The site on bacterial uridine kinase posed a problem of mixed charge. Its acidic residues lay largely along strands and loops, its basic residues projected from helices, and small hydrophobic patches sat among them. An antibody Fv had to pair with both kinds of charge and cover the nonpolar surface without burying polar groups that lacked a partner. All structures and outcomes described here were computed predictions, not measurements.

Target sequence: MDIDSKTIVLVEGMLLFKNELNQYFDYKVFLDVSGTEILKRGKQRDVPKFGLGILQKYRERYIPVYHRYLEIDKPITSAHMVIDNNNIEDPIILKK

Starting Fv: VH: EVQLVESGGGLVQPGKSLKLSCEASGFNLSYYDMHWVRQAPGRGLESVAYIVRLGYRIKYADAVKGRFTVSRDNAKNLLFLQMNILKSEDTAMYYCARDEGAFDYWGQGTMVTVSS VL: DIQMTQSPSSLPASLGDRVTINCQASQDIDTLTNWYQQKPGKAPKLLIYYLAFLEDGVPSRFSGSGSGRDSSFTISSLESEDIGSYYCQQNYNFRATFGPGTKLEIK

In silico complex, binder last:
């Protein structure tokens, strides 16, 4: 793939708004979800693999880590677009 | 350390309005979905309003839809319930509750009595 | 709304008894049921979250289990401080609903 000044490169992932990466993006979209939706999606994905016990880690670790990310790295403030993604079939643009 | 404190309850006549407040302390309200839950005297629990952490998704119980409006001011750590066209069946203790998949913190409640 | 049913509605029991309260959802909620205790004049208190996990500070005599639409809550040996009302809850699709409650009484 040839990349020049006219090429659009899409990068997606978790924690991309951390300081060491944030400065390299020209346009940033943050997909916001509630802790309850994180739990629901995590249950569907991880309980078949790891058993019901993984849900305790969601409450005690994964969701608190997400909250700290919101607090420290401020992706909602830094993003050019914020989307409420609590219903994947009906996203809501919160900031454009 | 985590606290939720409701206020604004009281005695009102049918057809009138009342606005409840819930003040959060010890945590950042903007991280959590919130509910208003009511309990009529001697009765069970009913969640009447839900609002997502950033305020853009809202759900109501059928019994209050069109009459109640939930809102939040995350900068002030406040949750509100505007209750219009109050009926005698709205008489209940009203709690705010923090949602983390389960309701792990509740306020003490504020009593709303709708009576002639 | 997903309806939650709960049985029994009233549960007279003796100290030291093993007691069980049953809860059923009107559709499959993957048994992510929460359980609350309410003492007279007090706000509800979370006891069991996500089907089977004890909230911090909750005695180990309390437990939860279930599968599909069904869940149950058990007190292995009833103590006098356990008197009160118990509610199951589902919190699926952002519209939480509660069971009608079980009043636990000493007979």
């Amino acid at each position: 793939m040839d990349i020049d000044s006219k090429t659009i490169v899409l990068v997606e992932g978790m924690l991309l708004f951390k300081n060491e990466l944030n400065q390299y993006f020209d346009y940033k979209v943050f997909l916001d979800v509630s802790g309850t939706e994180i739990l629901k999606r995590g249950k569907q994905r991880d309980v078949p693999k790891f058993g019901l016990g993984i849900l305790q880690k969601y409450r005690e670790r994964y969701i608190p880590v997400y909250h700290r990310y919101l607090e420290i790295d401020k992706p909602i403030t830094s993003a050019h677009m914020v989307i409420d993604n609590n219903n994947i079939e009906d996203p809501i643009i919160l900031k454009k | 350390e985590v606290q939720l404190v409701e206020s604004g309850g009281g005695l009102v006549q049918p057809g009138k309005s009342l606005k409840l407040s819930c003040e959060a302390s010890g945590f950042n309200l903007s991280y959590y979905d919130m509910h208003w839950v009511r309990q009529a005297p001697g009765r069970g629990l009913e969640s009447v309003a839900y609002i997502v952490r950033l305020g853009y998704r809202i759900k109501y119980a059928d019994a209050v839809k069109g009459r109640f409006t939930v809102s939040r001011d995350n900068a002030k750590n406040l949750l509100f319930l505007q209750m219009n066209i109050l009926k005698s069946e709205d008489t209940a203790m009203y709690y705010c509750a923090r949602d983390e998949g389960a309701f792990d913190y509740w306020g003490q409640g504020t009593m709303v009595t709708v009576s002639s | 709304d997903i309806q939650m049913t709960q049985s029994p509605s009233s549960l007279p029991a003796s100290l030291g008894d093993r007691v069980t309260i049953n809860c059923q959802a009107s559709q499959d909620i993957d048994t992510l049921t929460n359980w609350y205790q309410q003492k007279p004049g007090k706000a509800p208190k979370l006891l069991i979250y996500y089907l089977a996990f004890l909230e911090d500070g909750v005695p180990s005599r309390f437990s939860g289990s279930g599968s599909g639409r069904d869940s149950s809550f058990t007190i292995s040996s009833l103590e006098s401080e356990d008197i009160g009302s118990y509610y199951c809850q589902q919190n699926y699709n952002f519209r939480a609903t509660f069971g009608p409650g079980t009043k636990l009484e000493i007979k």

Residues were numbered sequentially along each chain rather than by an antibody convention, and binder residues are marked heavy or light. In the starting model, heavy R53 and R57 of CDR-H2 faced the target's acidic D32, D84 and D90, while heavy Y31 lay against target H67, L70 and E71. Light D30 paired with target K43, and acidic and aromatic residues surrounded target R59. Each trial was made on the best design so far, the incumbent, and compared with it.

Introduced together in trial 1, heavy D33E and light N91D were a neutral change for predicted binding. Heavy D33 in CDR-H1 had hydrogen-bonded to target S34, whereas the longer glutamate reached target T36 and the backbone of G35 and T36. Heavy D99 and G101 lost their own bonds to target T36, suggesting an exchange of partners with little net gain. Light position 91 only grazed the target in either form. Neither substitution was kept.

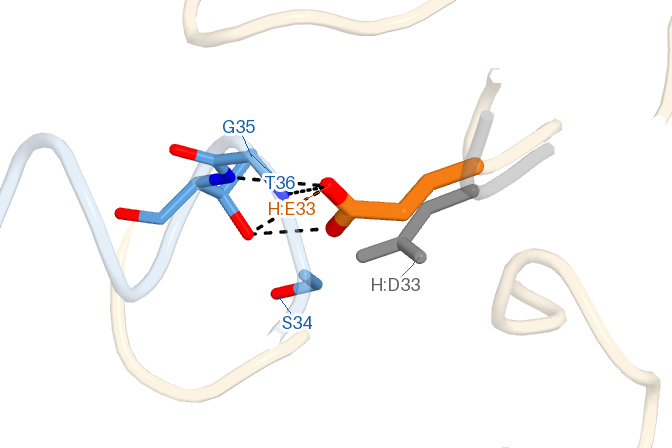
Heavy D33E beside target S34, G35 and T36, with the old side chain in gray, the new one in orange and target residues in blue. The close-ups each come from a single predicted structure, whose polar contacts are dashed; the description keeps to bonds found in a majority of the models.

By the model's reckoning, the heavy R53I and Y56E variant of trial 2 was a far weaker binder than the incumbent. Heavy R53 had formed a salt bridge with target D32, and heavy Y56 had rested on target L94. The variant could not be placed reliably. Removing a positive charge and adding a negative one near an acidic surface was plausibly unfavorable, though the two effects were not separated.

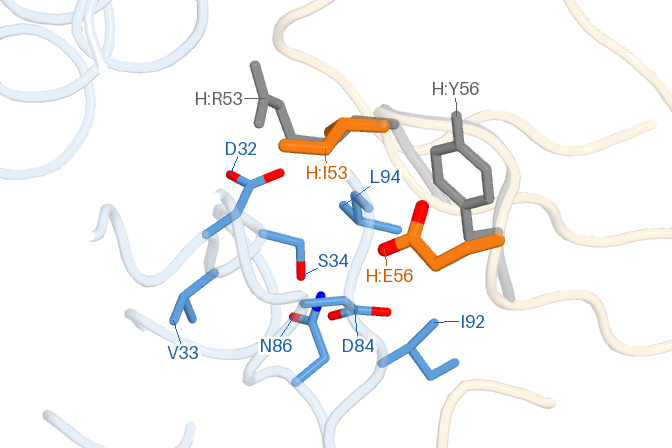
Heavy R53I and Y56E near target D32, S34, D84 and L94.

With heavy R53K and Y56K plus light D30S and Y50V, in trial 3, predicted binding suffered severely. Besides altering the CDR-H2 contacts with target D32 and L94, this set removed the charge that paired with target K43 and the ring that covered target L39, L55 and R59. No dependable pose emerged, and the loss could not be assigned to any one substitution.

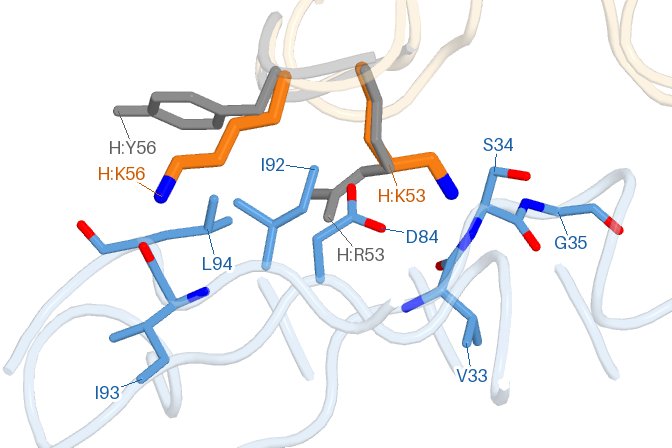
Heavy R53K and Y56K, overlaid on the incumbent's pose, near target S34, D84 and L94.

Heavy R53V, placed alone in the incumbent in trial 4, shifted modelled binding sharply for the worse. The complex no longer had a well-defined arrangement. A short, branched valine could not replace the salt bridge to target D32 and probably covered S34 less well, which suggested that this pose depended on a polar side chain long enough to reach the aspartate.

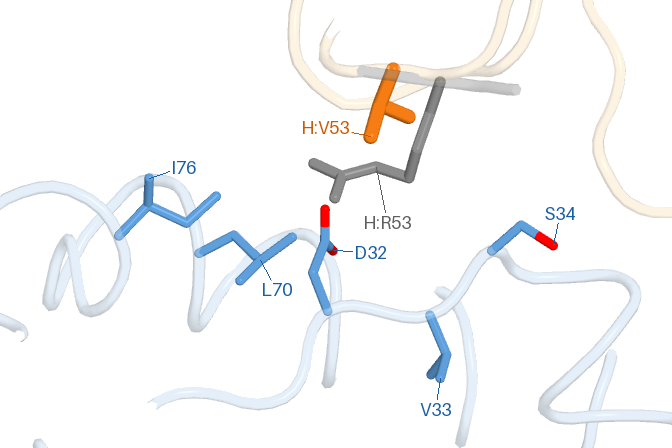
Heavy R53V with target D32, V33, S34, L70 and I76.

Predicted affinity after heavy E100I, in trial 5, was essentially unchanged. The CDR-H3 glutamate had made only glancing contact with target T36, R59 and I63, so there was apparently little to lose. Isoleucine settled against target R59, and the light chain picked up contacts with target L52 and L55, without a clear benefit. The starting design remained the incumbent.

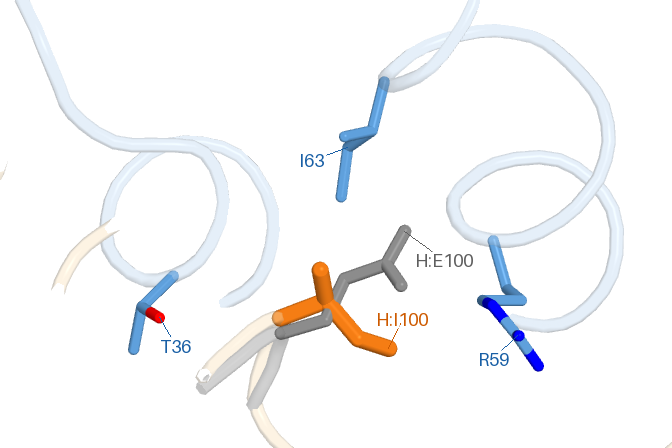
Heavy E100I with target T36, R59 and I63.

Trial 6 combined heavy R53M with light Y49D, F53L and F94T, and the computed effect was inconsequential. The pose, however, was different. Heavy M53 lay against target Y66 and H67 instead of D32, and light position 49 left target R59 to form a salt bridge with K43. Light L53 and T94 had no persistent contacts, whereas the phenylalanines had covered target L52, G53, Q56 and N86. The result therefore said little about tolerance in the original pose, and the variant was not retained.

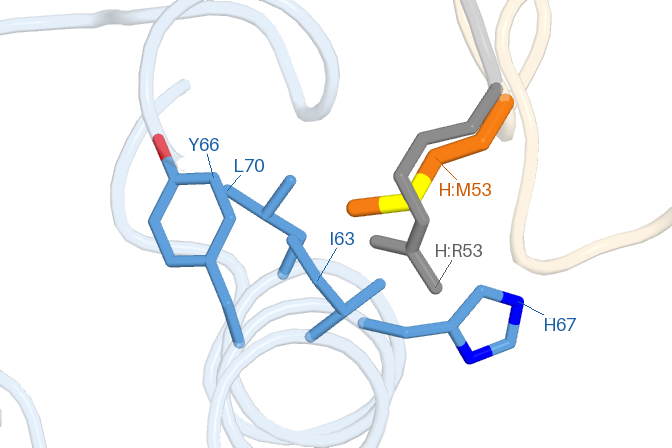
Heavy R53M near target I63, Y66, H67 and L70, with the earlier binder overlaid on the variant's pose.

Introduced in trial 7, heavy L54W was a setback for predicted binding. Leucine had rested against target D32, while tryptophan hydrogen-bonded to it and reached target I76, V82 and L94. However, heavy D33 lost its bond to target S34, and heavy R57 lost part of its hold on target D84. The bulky ring may have gained its contacts by displacing its neighbours.

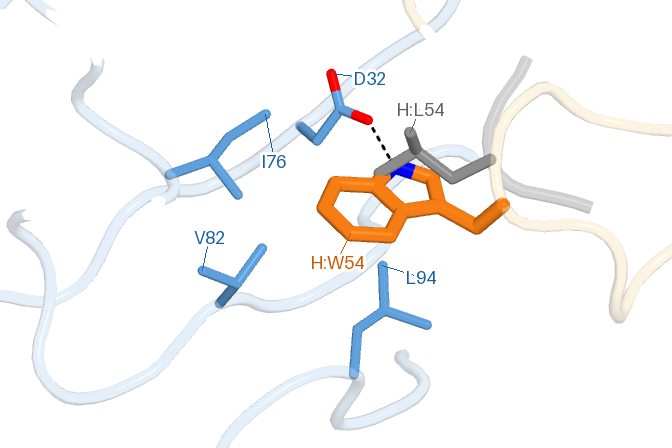
Heavy L54W with target D32, I76, V82 and L94.

In trial 8, the variant carrying heavy Y56N, R57W and G101A with light Y50I was reckoned by the model a much weaker binder. It lacked the arginine that bridged target D84 and D90, as well as the tyrosines on target L94 and on L39, L55 and R59. It also added a methyl group where the heavy backbone bonded to target T36. Without a trustworthy pose, these possible causes could not be told apart.

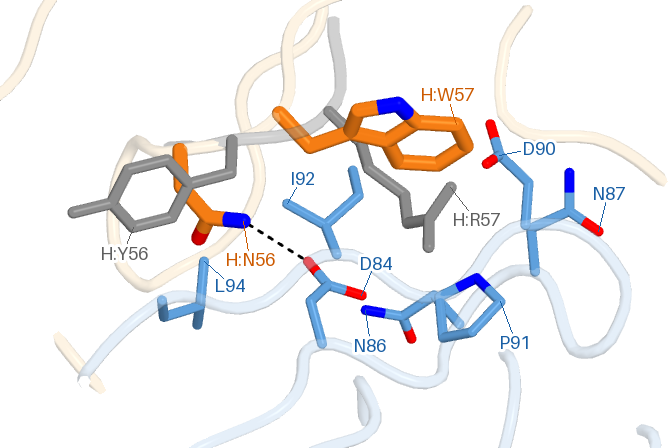
Heavy R57W and Y56N near target D84, N87, D90, I92 and L94.

As for heavy R57G alone, in trial 9, modelled binding suffered. Arginine had supplied salt bridges and backbone hydrogen bonds to target D84 and D90, and had lain along N87 and I92. Glycine scarcely reached target D84. New contacts between heavy Y31 and target E71 evidently did not make up for leaving the acidic pair without a cation.

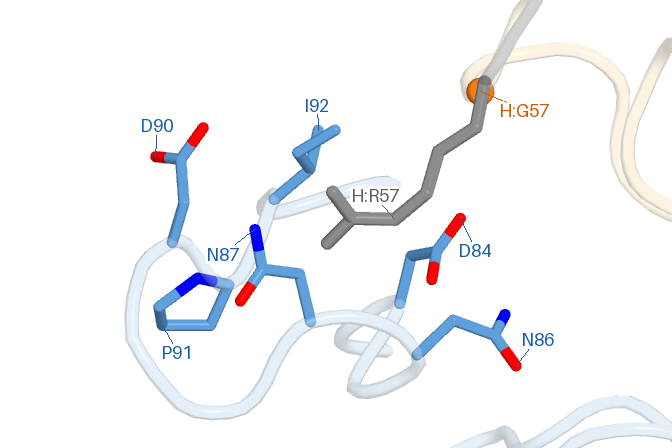
Heavy R57G with target D84, N87, D90 and I92.

Light Y49H, when placed in the incumbent in trial 10, shifted predicted binding very unfavorably. This framework tyrosine had lain against target R59, which also paired with light E55 and heavy D104. The smaller, more polar imidazole may have supported that arginine poorly, but the variant gave no reliable structure in which to check this.

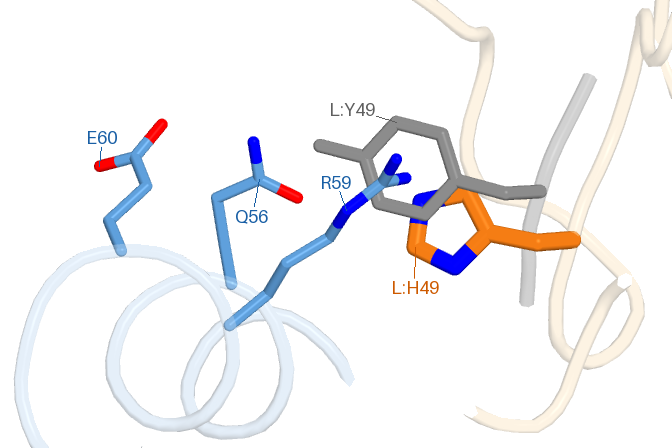
Light Y49H with target Q56, R59 and E60.

Expected affinity after heavy Y31Q, in trial 11, was reduced. Glutamine preserved hydrogen bonds to target H67 and E71 but gave up the contact with L70. Despite some new contacts nearby, heavy D33 lost its bond to target S34 and heavy R57 loosened on target D84. Hydrogen bonding alone seemed insufficient at a position that also covered a leucine.

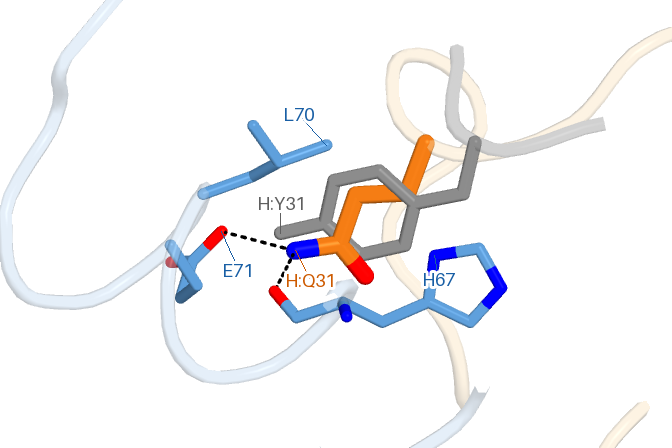
Heavy Y31Q with target H67, L70 and E71.

Trial 12 tested heavy D33Y, V52A and G101K with light Y50S, and the computed verdict was strongly detrimental. Large side chains replaced small residues that had bonded to target S34 and T36, and the light-chain ring on target L39, L55 and R59 was removed. Heavy V52 had been only marginally in contact. Crowding and lost packing were both plausible, but the binder's placement was too uncertain to decide.

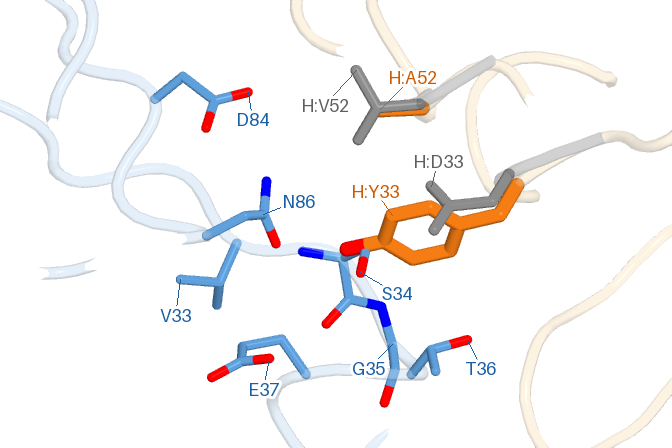
Heavy D33Y and V52A, overlaid on the incumbent's pose, near target S34, T36, D84 and N86.

Introduced by itself in trial 13, heavy D33Y set predicted binding back, though less than the preceding combination had. Tyrosine traded the hydrogen bond to target S34 for packing there and a bond to N86. Heavy D99 and G101 lost their bonds to target T36, as they had with glutamate in trial 1. Unlike glutamate, tyrosine offered that threonine no replacement, which may explain the difference.

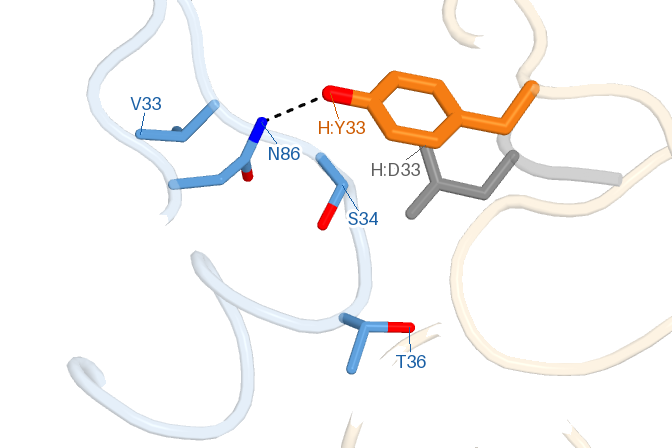
Heavy D33Y with target V33, S34, T36 and N86.

By the model's reckoning, the heavy R53H and Y56N variant of trial 14 was a stronger binder than the incumbent, which until then was still the starting design. Histidine stayed against target S34 and replaced the salt bridge to D32 with a hydrogen bond, something valine could not offer. Asparagine kept the contact with target L94 and added packing and a hydrogen bond at D84, while heavy G101 lost its bond to target T36. Neither substitution could be credited separately, and both were carried forward.

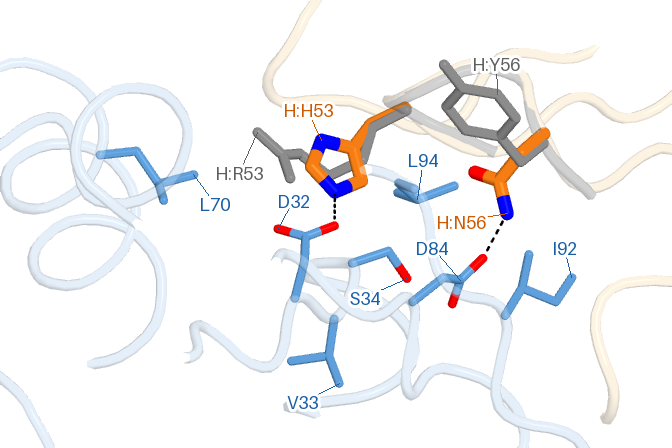
Heavy R53H and Y56N with target D32, S34, D84 and L94.

With heavy N56I, in trial 15, predicted binding improved. Isoleucine gave up the hydrogen bond to target D84 but still lay against D84 and L94, and it also reached I92. Elsewhere, light L32 gained contact with target L55, and heavy R57 with target N87. A branched aliphatic group apparently suited the hydrophobic strand residues better than an amide did. This variant became the incumbent.

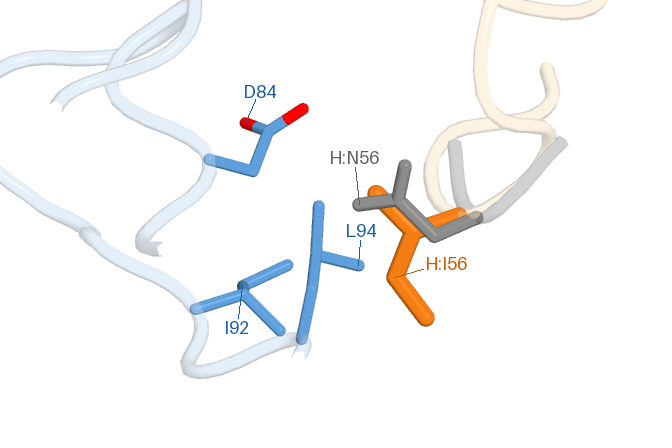
Heavy N56I with target D84, I92 and L94.

Heavy Y31I, H53K, E100I and G101S, placed together in the incumbent in trial 16, shifted modelled binding favorably. Heavy I31 covered target H67, L70 and E71, retaining the leucine contact that glutamine had lost. Heavy K53 restored a salt bridge to target D32, bonded to the backbone of V33 and touched L70. Heavy I100 exchanged the salt bridge that glutamate made with target R59 in this incumbent for packing against R59 and H67, and heavy S101 rested on target T36.

All four were kept, and the gain belonged to the set. Heavy E100I had been neutral alone in the starting design, and heavy K53 had been part of the poor combination in trial 3, a reminder that a group's outcome need not describe each member.

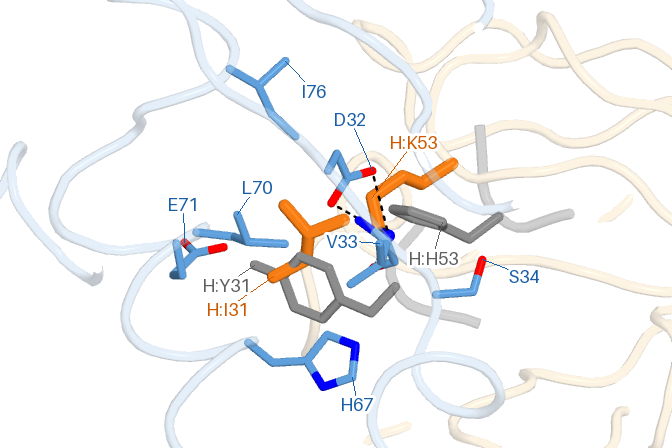
Heavy Y31I and H53K with target D32, V33, H67, L70 and E71.

The trial 16 design was the best overall, with a confidently modelled interface and far better predicted binding than the start. It carried heavy Y31I, R53K, Y56I, E100I and G101S, and its light chain was unchanged.

Final Fv: VH: EVQLVESGGGLVQPGKSLKLSCEASGFNLSIYDMHWVRQAPGRGLESVAYIVKLGIRIKYADAVKGRFTVSRDNAKNLLFLQMNILKSEDTAMYYCARDISAFDYWGQGTMVTVSS VL: DIQMTQSPSSLPASLGDRVTINCQASQDIDTLTNWYQQKPGKAPKLLIYYLAFLEDGVPSRFSGSGSGRDSSFTISSLESEDIGSYYCQQNYNFRATFGPGTKLEIK

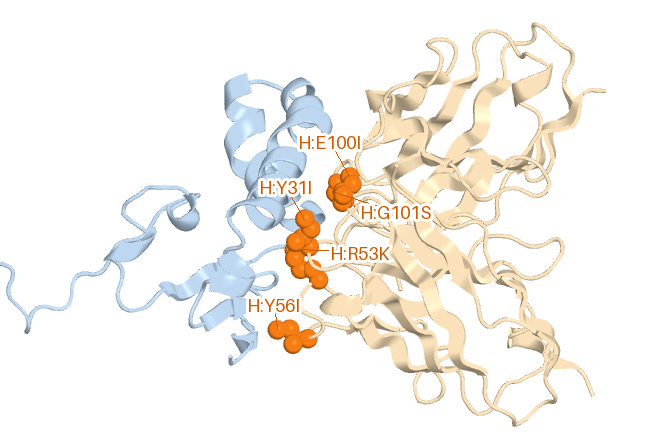
The whole final complex, with the target in pale blue, the binder in pale orange and side chains that differ from the start as orange spheres.

Taken together, the predictions favored a CDR-H2 that matched both the acidic and the hydrophobic parts of the target's strands. That meant arginine at heavy 57 for target D84 and D90, a cation or hydrogen-bond donor at heavy 53 for target D32, and aliphatic side chains at heavy 54 and 56 for target I76, V82, I92 and L94. They also favored a nonpolar surface at heavy 31 over target L70, and an acidic residue at heavy 33 able to hydrogen-bond around target S34 and T36. On the basic helices, the best design kept light Y49 and Y50 against target R59, with light E55 and heavy D104 balancing that charge and light D30 pairing with target K43.

The single substitutions that the predictions disfavored were a short hydrophobic residue at heavy 53, loss of the heavy 57 side chain, bulky aromatics at heavy 33 or 54, glutamine at heavy 31 and histidine at light 49. Every combination that replaced light Y50 also fared badly, although that change was never isolated. New contacts tended not to help predicted binding when they came at the expense of the existing hydrogen bonds around target S34 and D84.